Q: The target is an oxidoreductase from Nocardia, possibly just one domain of it, and the binder is an 87-residue minibinder.

Target sequence: MADWVRTHTGVEGFVEPKTTVTDVTVVLVAADGEWTRRIVGERGARRLARDLRIPVYDVGKTGYPQRMRDYDARRRIERKHALERELGED

Starting binder: SSPEFIALMRLLLARLEEHEGDDEAFDEMLDLYLENASPEDRKEFLRKIKEALREAEEKEGKLSESARESVMESAQAEVMREYLANN

Predicted structure:
Amino acid sequence: MADWVRTHTGVEGFVEPKTTVTDVTVVLVAADGEWTRRIVGERGARRLARDLRIPVYDVGKTGYPQRMRDYDARRRIERKHALERELGED
Amino acid sequence: SSPEFIALMRLLLARLEEHEGDDEAFDEMLDLYLENASPEDRKEFLRKIKEALREAEEKEGKLSESARESVMESAQAEVMREYLANN
Repeated sequence: MADWVRTHTGVEGFVEPKTTVTDVTVVLVAADGEWTRRIVGERGARRLARDLRIPVYDVGKTGYPQRMRDYDARRRIERKHALERELGED
Repeated sequence: SSPEFIALMRLLLARLEEHEGDDEAFDEMLDLYLENASPEDRKEFLRKIKEALREAEEKEGKLSESARESVMESAQAEVMREYLANN
């Protein structure tokens, strides 16, 4: 997690509540919209901003940033094109 | 496979099952699966998709673009569910 923050620019954290299937998670979002999800637990979530020296938000209050949605839209198109190429290569 | 990868896949499967048409959960789950798939798992994944498309075309004839996409997504979801059931 800290390594991902060190290798990306302008990282912000978005904390998601625990569910019946997993503990508290964080979504780390870089300036270009690239993102990753990590399991941190309630204790880890309370320490994120200090430990990583980044802004951290509650996703229920802020939602996810638009740059993340834009990144996802590009990734979806790219993934579909890659899959269609592989299906045609047989 | 790492315990975290499996836990995240289960989280996303639960979202997908709760929320009909959650394209973002499906896309993330697919990305996680393909990032962690062995070369053998990836080949089997593609083979299963091709098989599902062939079977649908044998029954229905030429598929519309939306029907083709639906068949592919169902096959992808089934492969990922089977993977989680075995791990």

How does the starting design sit?

A: Every structure and outcome here is a computed prediction, with no binding measurements behind it. The binder's first helix lies against the target's strands and a loop, with Glu4 and Leu8 meeting target Ile39, and Leu11 meeting target Val21 and Thr22. Its second helix presents Asp23, Asp27 and Asp31 to the target's helical Arg75, Arg76 and Arg79. Its third and fourth helices meet the stretch from target Lys80 to Asp90. Each variant is compared with the reference, the best design so far.

Q: Is the interaction with the target likely to be reinforced by Phe45 to Tyr?

A: Yes, likely reinforced, and this variant becomes the reference. In the binder's third helix, Phe45 has no lasting contact with the target, while tyrosine, with its added hydroxyl, just grazes target Leu83. Elsewhere, binder Arg15 loses its salt bridge to target Glu16. These contacts do not explain the gain.

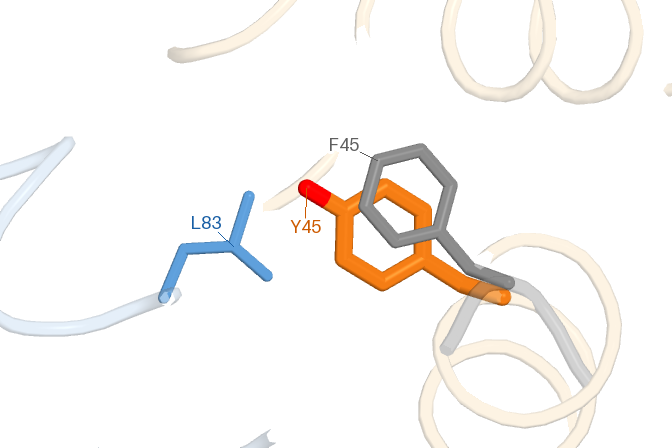
Binder Phe45 to Tyr near target Leu83, with the old side chain gray, the new one orange and the target blue. Each close-up shows one of several predicted models, with close polar atoms joined by dashes; only those that persist from model to model count as bonds in the text.

Q: Is it true that Glu20 to Pro together with Asp23 to Glu would leave binding unaffected?

A: No, binding is predicted to rise, and both mutations are carried forward. Binder position 20 is in a loop and makes no consistent target contact either way. Asp23, in the second helix, no longer holds the target in the reference, whereas the longer glutamate lies against target Arg76 and forms a salt bridge. The Arg15 bridge also returns, though the first helix loses some contact with target Val21 and Thr22. Proline may stiffen the loop, but this variant cannot separate the two effects.

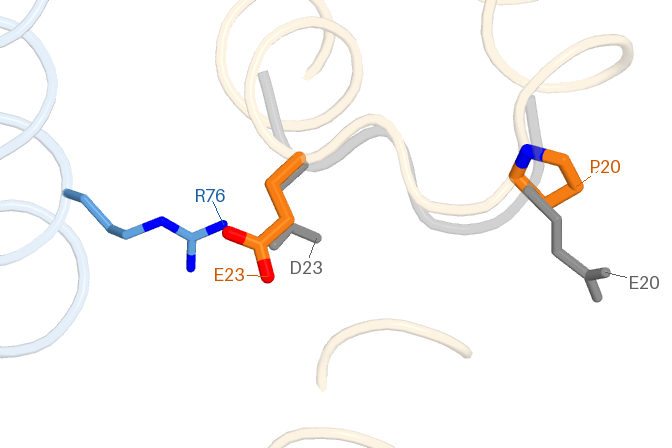
Binder Glu20 to Pro and Asp23 to Glu, with target Arg76.

Q: True or false: Leu46 to Trp would boost the binder's affinity.

A: False; predicted affinity goes down. Leu46, in the third helix, rests against target Glu86, and tryptophan touches target Leu83 as well. Some contacts appear elsewhere, but binder Arg42 loses its salt bridge to Glu86, binder Ile49 leaves Leu83, and binder Leu30 leaves target Arg79. The large ring probably unsettles its neighbours.

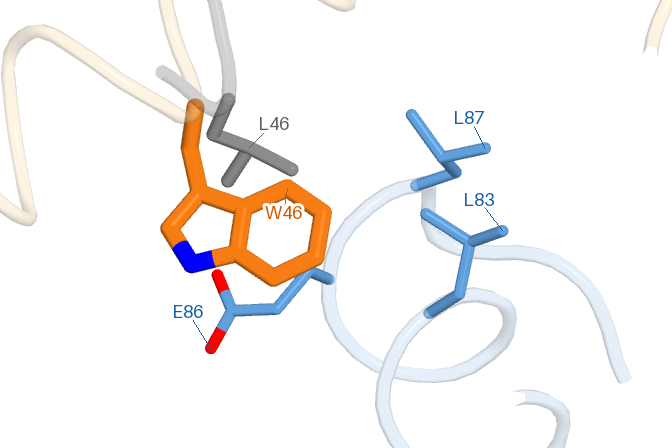
Binder Leu46 to Trp, with target Leu83, Glu86 and Leu87.

Q: Is Glu23 to Asn likely to reinforce the interaction?

A: No, it is likely left as is, so Glu23 stays. The shorter, neutral asparagine gives up the salt bridge and only brushes target Arg76. That bridge appears dispensable, perhaps because binder Asp27 also pairs with this arginine.

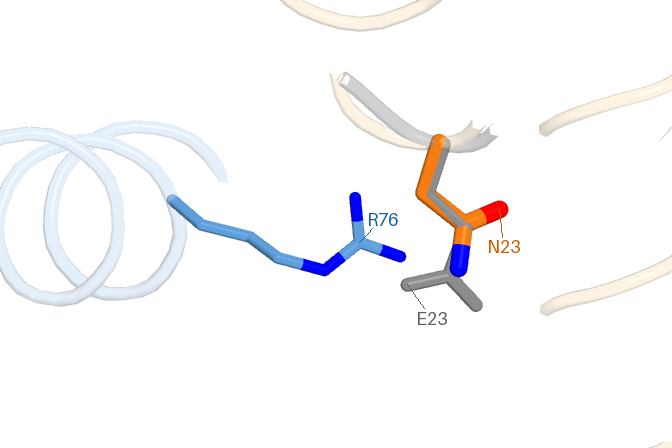
Binder Glu23 to Asn, with target Arg76.

Q: Would Leu12 to Asn leave binding unaffected?

A: No, modelled binding rises, and this becomes the reference. Position 12, in the binder's first helix, only skims target Arg37 with either side chain. A polar residue may suit this spot beside a charged group better than leucine does, but the contacts reveal no cause.

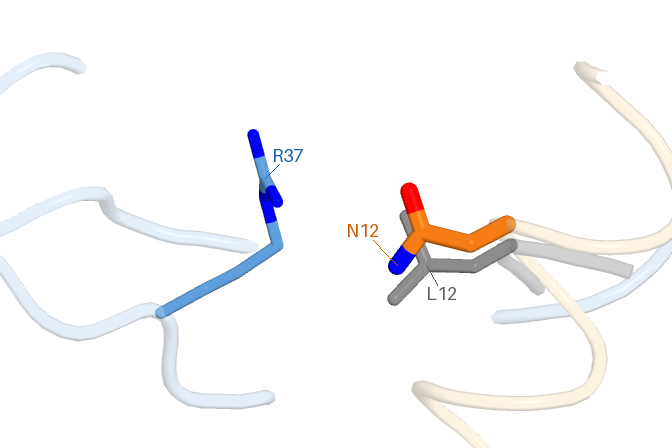
Binder Leu12 to Asn, with target Arg37.

Q: True or false: Arg68 to Phe would boost affinity.

A: False; computed affinity falls, and Arg68 stays. From the binder's fourth helix, the arginine forms a salt bridge with target Glu84. Phenylalanine has no charge to offer and finds no stable contact in exchange, which probably accounts for the drop.

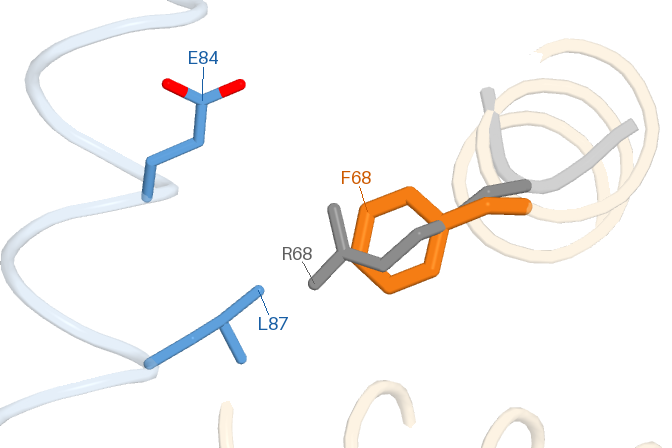
Binder Arg68 to Phe, with target Glu84 and Leu87.

Q: Are Leu53 to His and Arg68 to His together likely to reinforce the interaction?

A: No, they likely undermine it, and neither is kept. Leu53, in the third helix, lightly touches target Leu87, and Arg68 pairs with target Glu84. Neither histidine keeps hold of the target, and binder Ile49 slips off target Leu83. Histidine is shorter than arginine and mostly neutral, so the missing bridge would fit the phenylalanine result, though position 53 may contribute too.

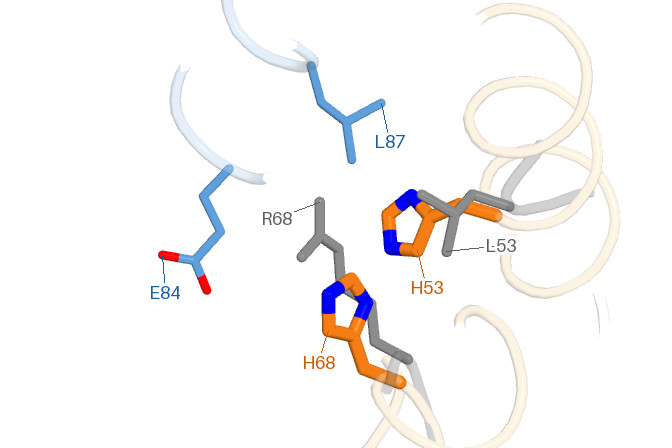
Binder Leu53 to His and Arg68 to His, with target Glu84 and Leu87.

Q: Is it true that Leu11 to Gln with Glu28 to Ala would leave binding unaffected?

A: No, predicted binding drops sharply, and both are set aside. In the reference, Leu11 nestles against Thr19 and Thr22 in the target's loop; the polar glutamine keeps only Thr22. In the second helix, alanine still touches target Trp35 but cannot make Glu28's salt bridge to target Arg37. Binder Glu4 also loses contact with target Arg38, while binder Met72 gains one with target Glu84. Either mutation, or both, could be responsible.

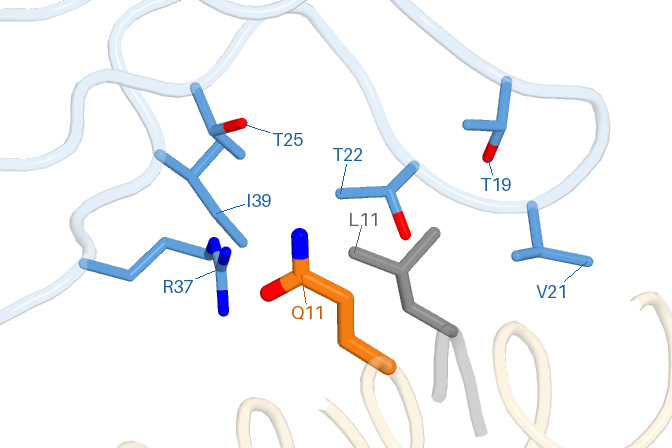
Binder Leu11 to Gln, with target Thr19, Val21, Thr22, Thr25, Arg37 and Ile39.

Q: True or false: Glu23 back to Asp would boost affinity.

A: False; predicted affinity stays level, and glutamate remains. Aspartate keeps the charge but, like asparagine, hardly reaches target Arg76. This tolerance suggests that Pro20 may have mattered more in the earlier paired gain, although it is not tested alone.

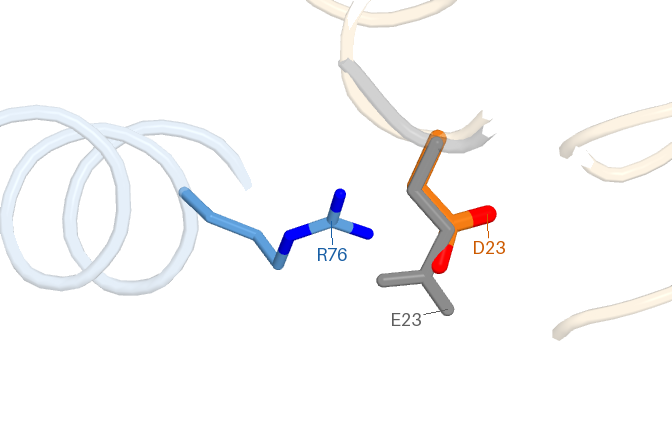
Binder Glu23 to Asp, with target Arg76.

Q: Is the interaction likely to be reinforced by Leu11 to Met?

A: No, likely left about the same, so leucine stays. Methionine keeps target Thr22 and trades Thr19 for Arg37. Binder Glu24 also ceases to sit near the like-charged target Asp72. A flexible, nonpolar side chain seems able to fill this space about as well as leucine.

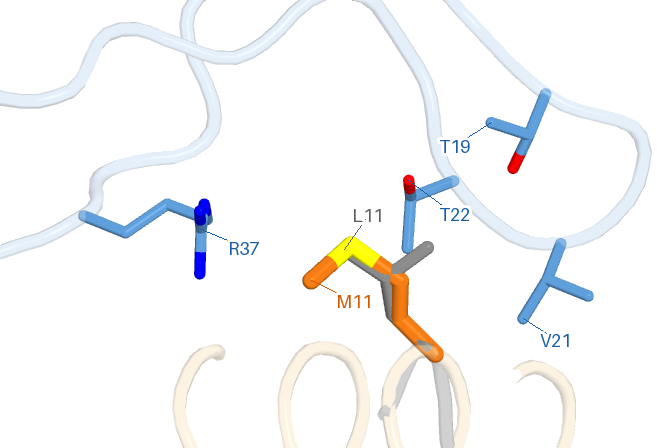
Binder Leu11 to Met, with target Thr19, Val21, Thr22 and Arg37.

Q: Would binding be unaffected by Glu4 to Phe?

A: No, it is expected to drop steeply, and Glu4 stays. Near the start of the first helix, the glutamate lies along target Arg38 and Ile39 and hydrogen-bonds to the backbone of Ile39. A phenyl ring cannot accept that bond, and it makes no persistent target contact. This end of the binder probably loses an anchor.

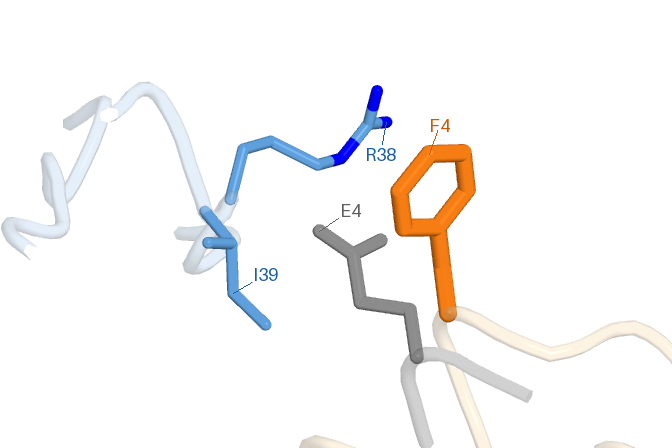
Binder Glu4 to Phe, with target Arg38 and Ile39.

Q: True or false: Asp31 to Glu would boost affinity.

A: False; modelled affinity holds level, and Asp31 is retained. Either acid at this second-helix position forms salt bridges with target Arg75 and Arg79. Glutamate also leans against them, to no evident benefit. The flexible arginines can apparently accommodate either length.

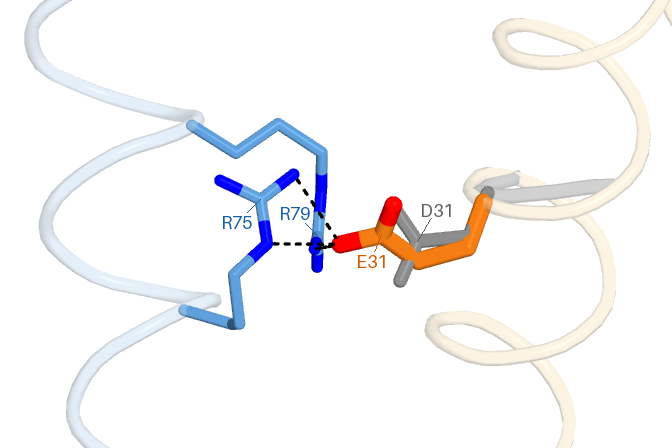
Binder Asp31 to Glu, with target Arg75 and Arg79.

Q: Is Leu11 to Ile likely to reinforce the interaction?

A: No, it is likely to undermine it severely, so Leu11 stays. Isoleucine keeps target Thr22 and loses Thr19, while binder Ala14 picks up target Val21. Methionine loses Thr19 without harm, so that loss alone is a poor explanation. Shape may be the cause: unlike leucine and methionine, isoleucine branches right next to the backbone, which suits a helix less well and puts its bulk elsewhere.

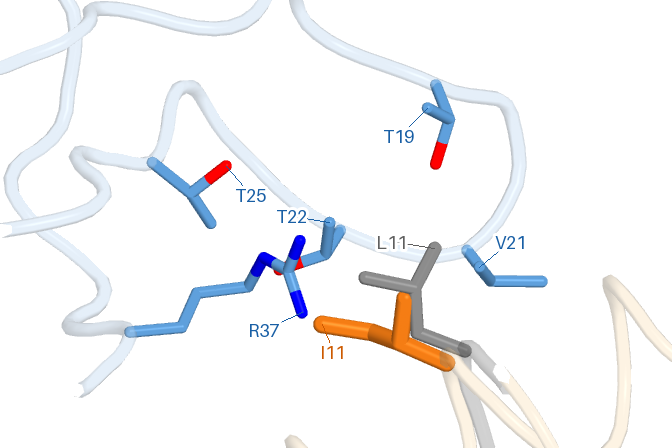
Binder Leu11 to Ile, with target Thr19, Val21, Thr22, Thr25 and Arg37.

Q: Is it true that Asp27 to Asn plus Gln76 to Tyr would leave binding unaffected?

A: No, computed binding falls a long way, and neither is kept. Asp27, in the second helix, forms salt bridges with target Arg76 and Arg79. Neutral asparagine still touches and hydrogen-bonds to Arg79, but the bridges are gone. In the binder's fourth helix, Gln76 grazes target Leu83, whereas tyrosine makes no regular contact. Binder Met72 also takes over from Ile49 against Leu83. The lost charge is a plausible cause, but the tyrosine cannot be ruled out.

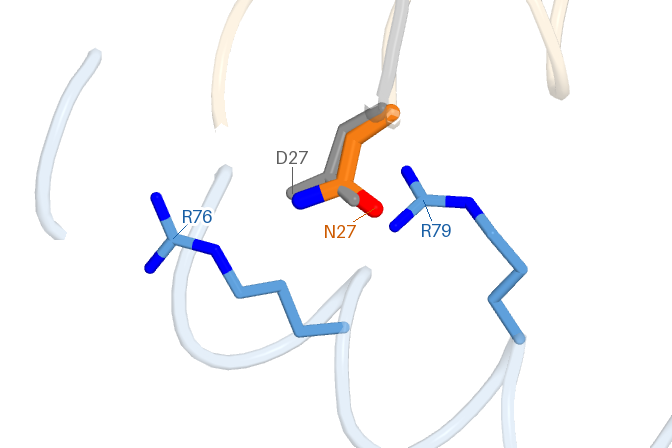
Binder Asp27 to Asn, with target Arg76 and Arg79.

Q: True or false: Asp27 to Glu would boost affinity.

A: False; predicted affinity declines, and Asp27 stays. Glutamate touches target Arg76 and Arg79 but forms a salt bridge only with Arg76. Its extra carbon seems to carry the charge out of place for Arg79, so length appears to matter more here than at position 31.

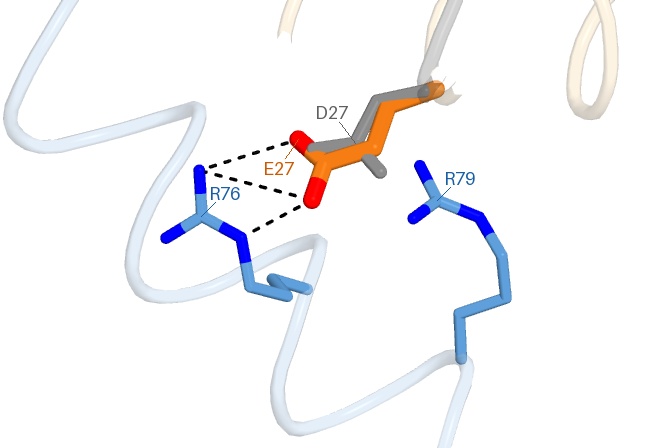
Binder Asp27 to Glu, with target Arg76 and Arg79.

Q: Is the interaction likely to be reinforced by Glu4 to Asp?

A: No, likely undermined, so glutamate remains. Aspartate only brushes target Ile39, losing the backbone hydrogen bond and the contact with target Arg38. The drop is smaller than with phenylalanine, but together they suggest this position needs an acceptor with enough reach.

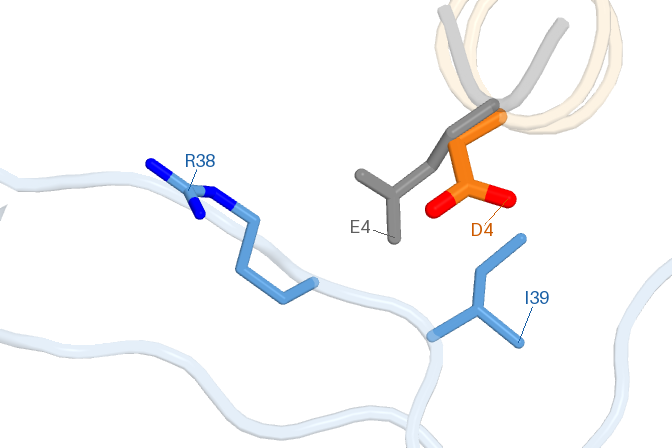
Binder Glu4 to Asp, with target Arg38 and Ile39.

Q: Which design comes out best overall?

A: The one carrying Leu12 to Asn, Glu20 to Pro, Asp23 to Glu and Phe45 to Tyr. It is predicted to bind far better than the start, and its interface is modelled with confidence.

Final binder: SSPEFIALMRLNLARLEEHPGDEEAFDEMLDLYLENASPEDRKEYLRKIKEALREAEEKEGKLSESARESVMESAQAEVMREYLANN

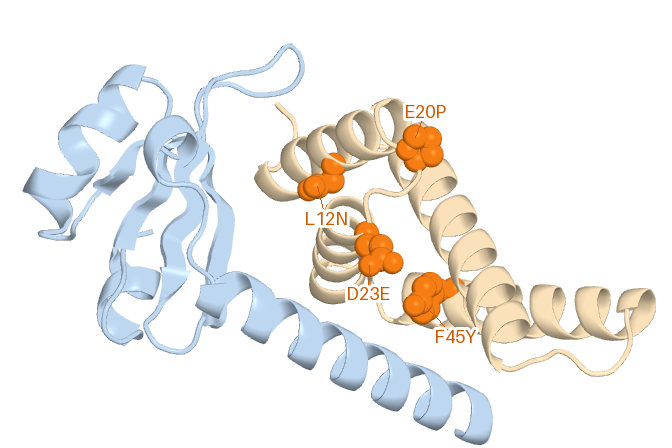
The final complex, with the target pale blue, the binder pale orange and the side chains that differ from the start as orange spheres.

Q: What does this target want from a binder?

A: The predictions favor a first helix with glutamate at 4, long enough to reach the backbone of target Ile39, and leucine or methionine at 11 against the target's loop. They favor an acidic second helix facing target Arg75, Arg76 and Arg79, with aspartate at 27 and either acid at 31, while position 23 is forgiving. Further along, they favor leucine at 46 beside target Glu86 and arginine at 68 to pair with target Glu84.

Binder Glu28 pairs with target Arg37, and binder Leu8 and Ile49 supply nonpolar contacts, though none is tested alone. Asn12, Tyr45 and the combination of Pro20 with Glu23 are also favored, even though only Glu23 makes substantial contact.

The predictions argue against aspartate or phenylalanine at 4, isoleucine at 11, glutamate at 27, tryptophan at 46 and giving up the charge at 68. Even a swap that preserves charge or size can weaken predicted binding where reach and shape seem to matter.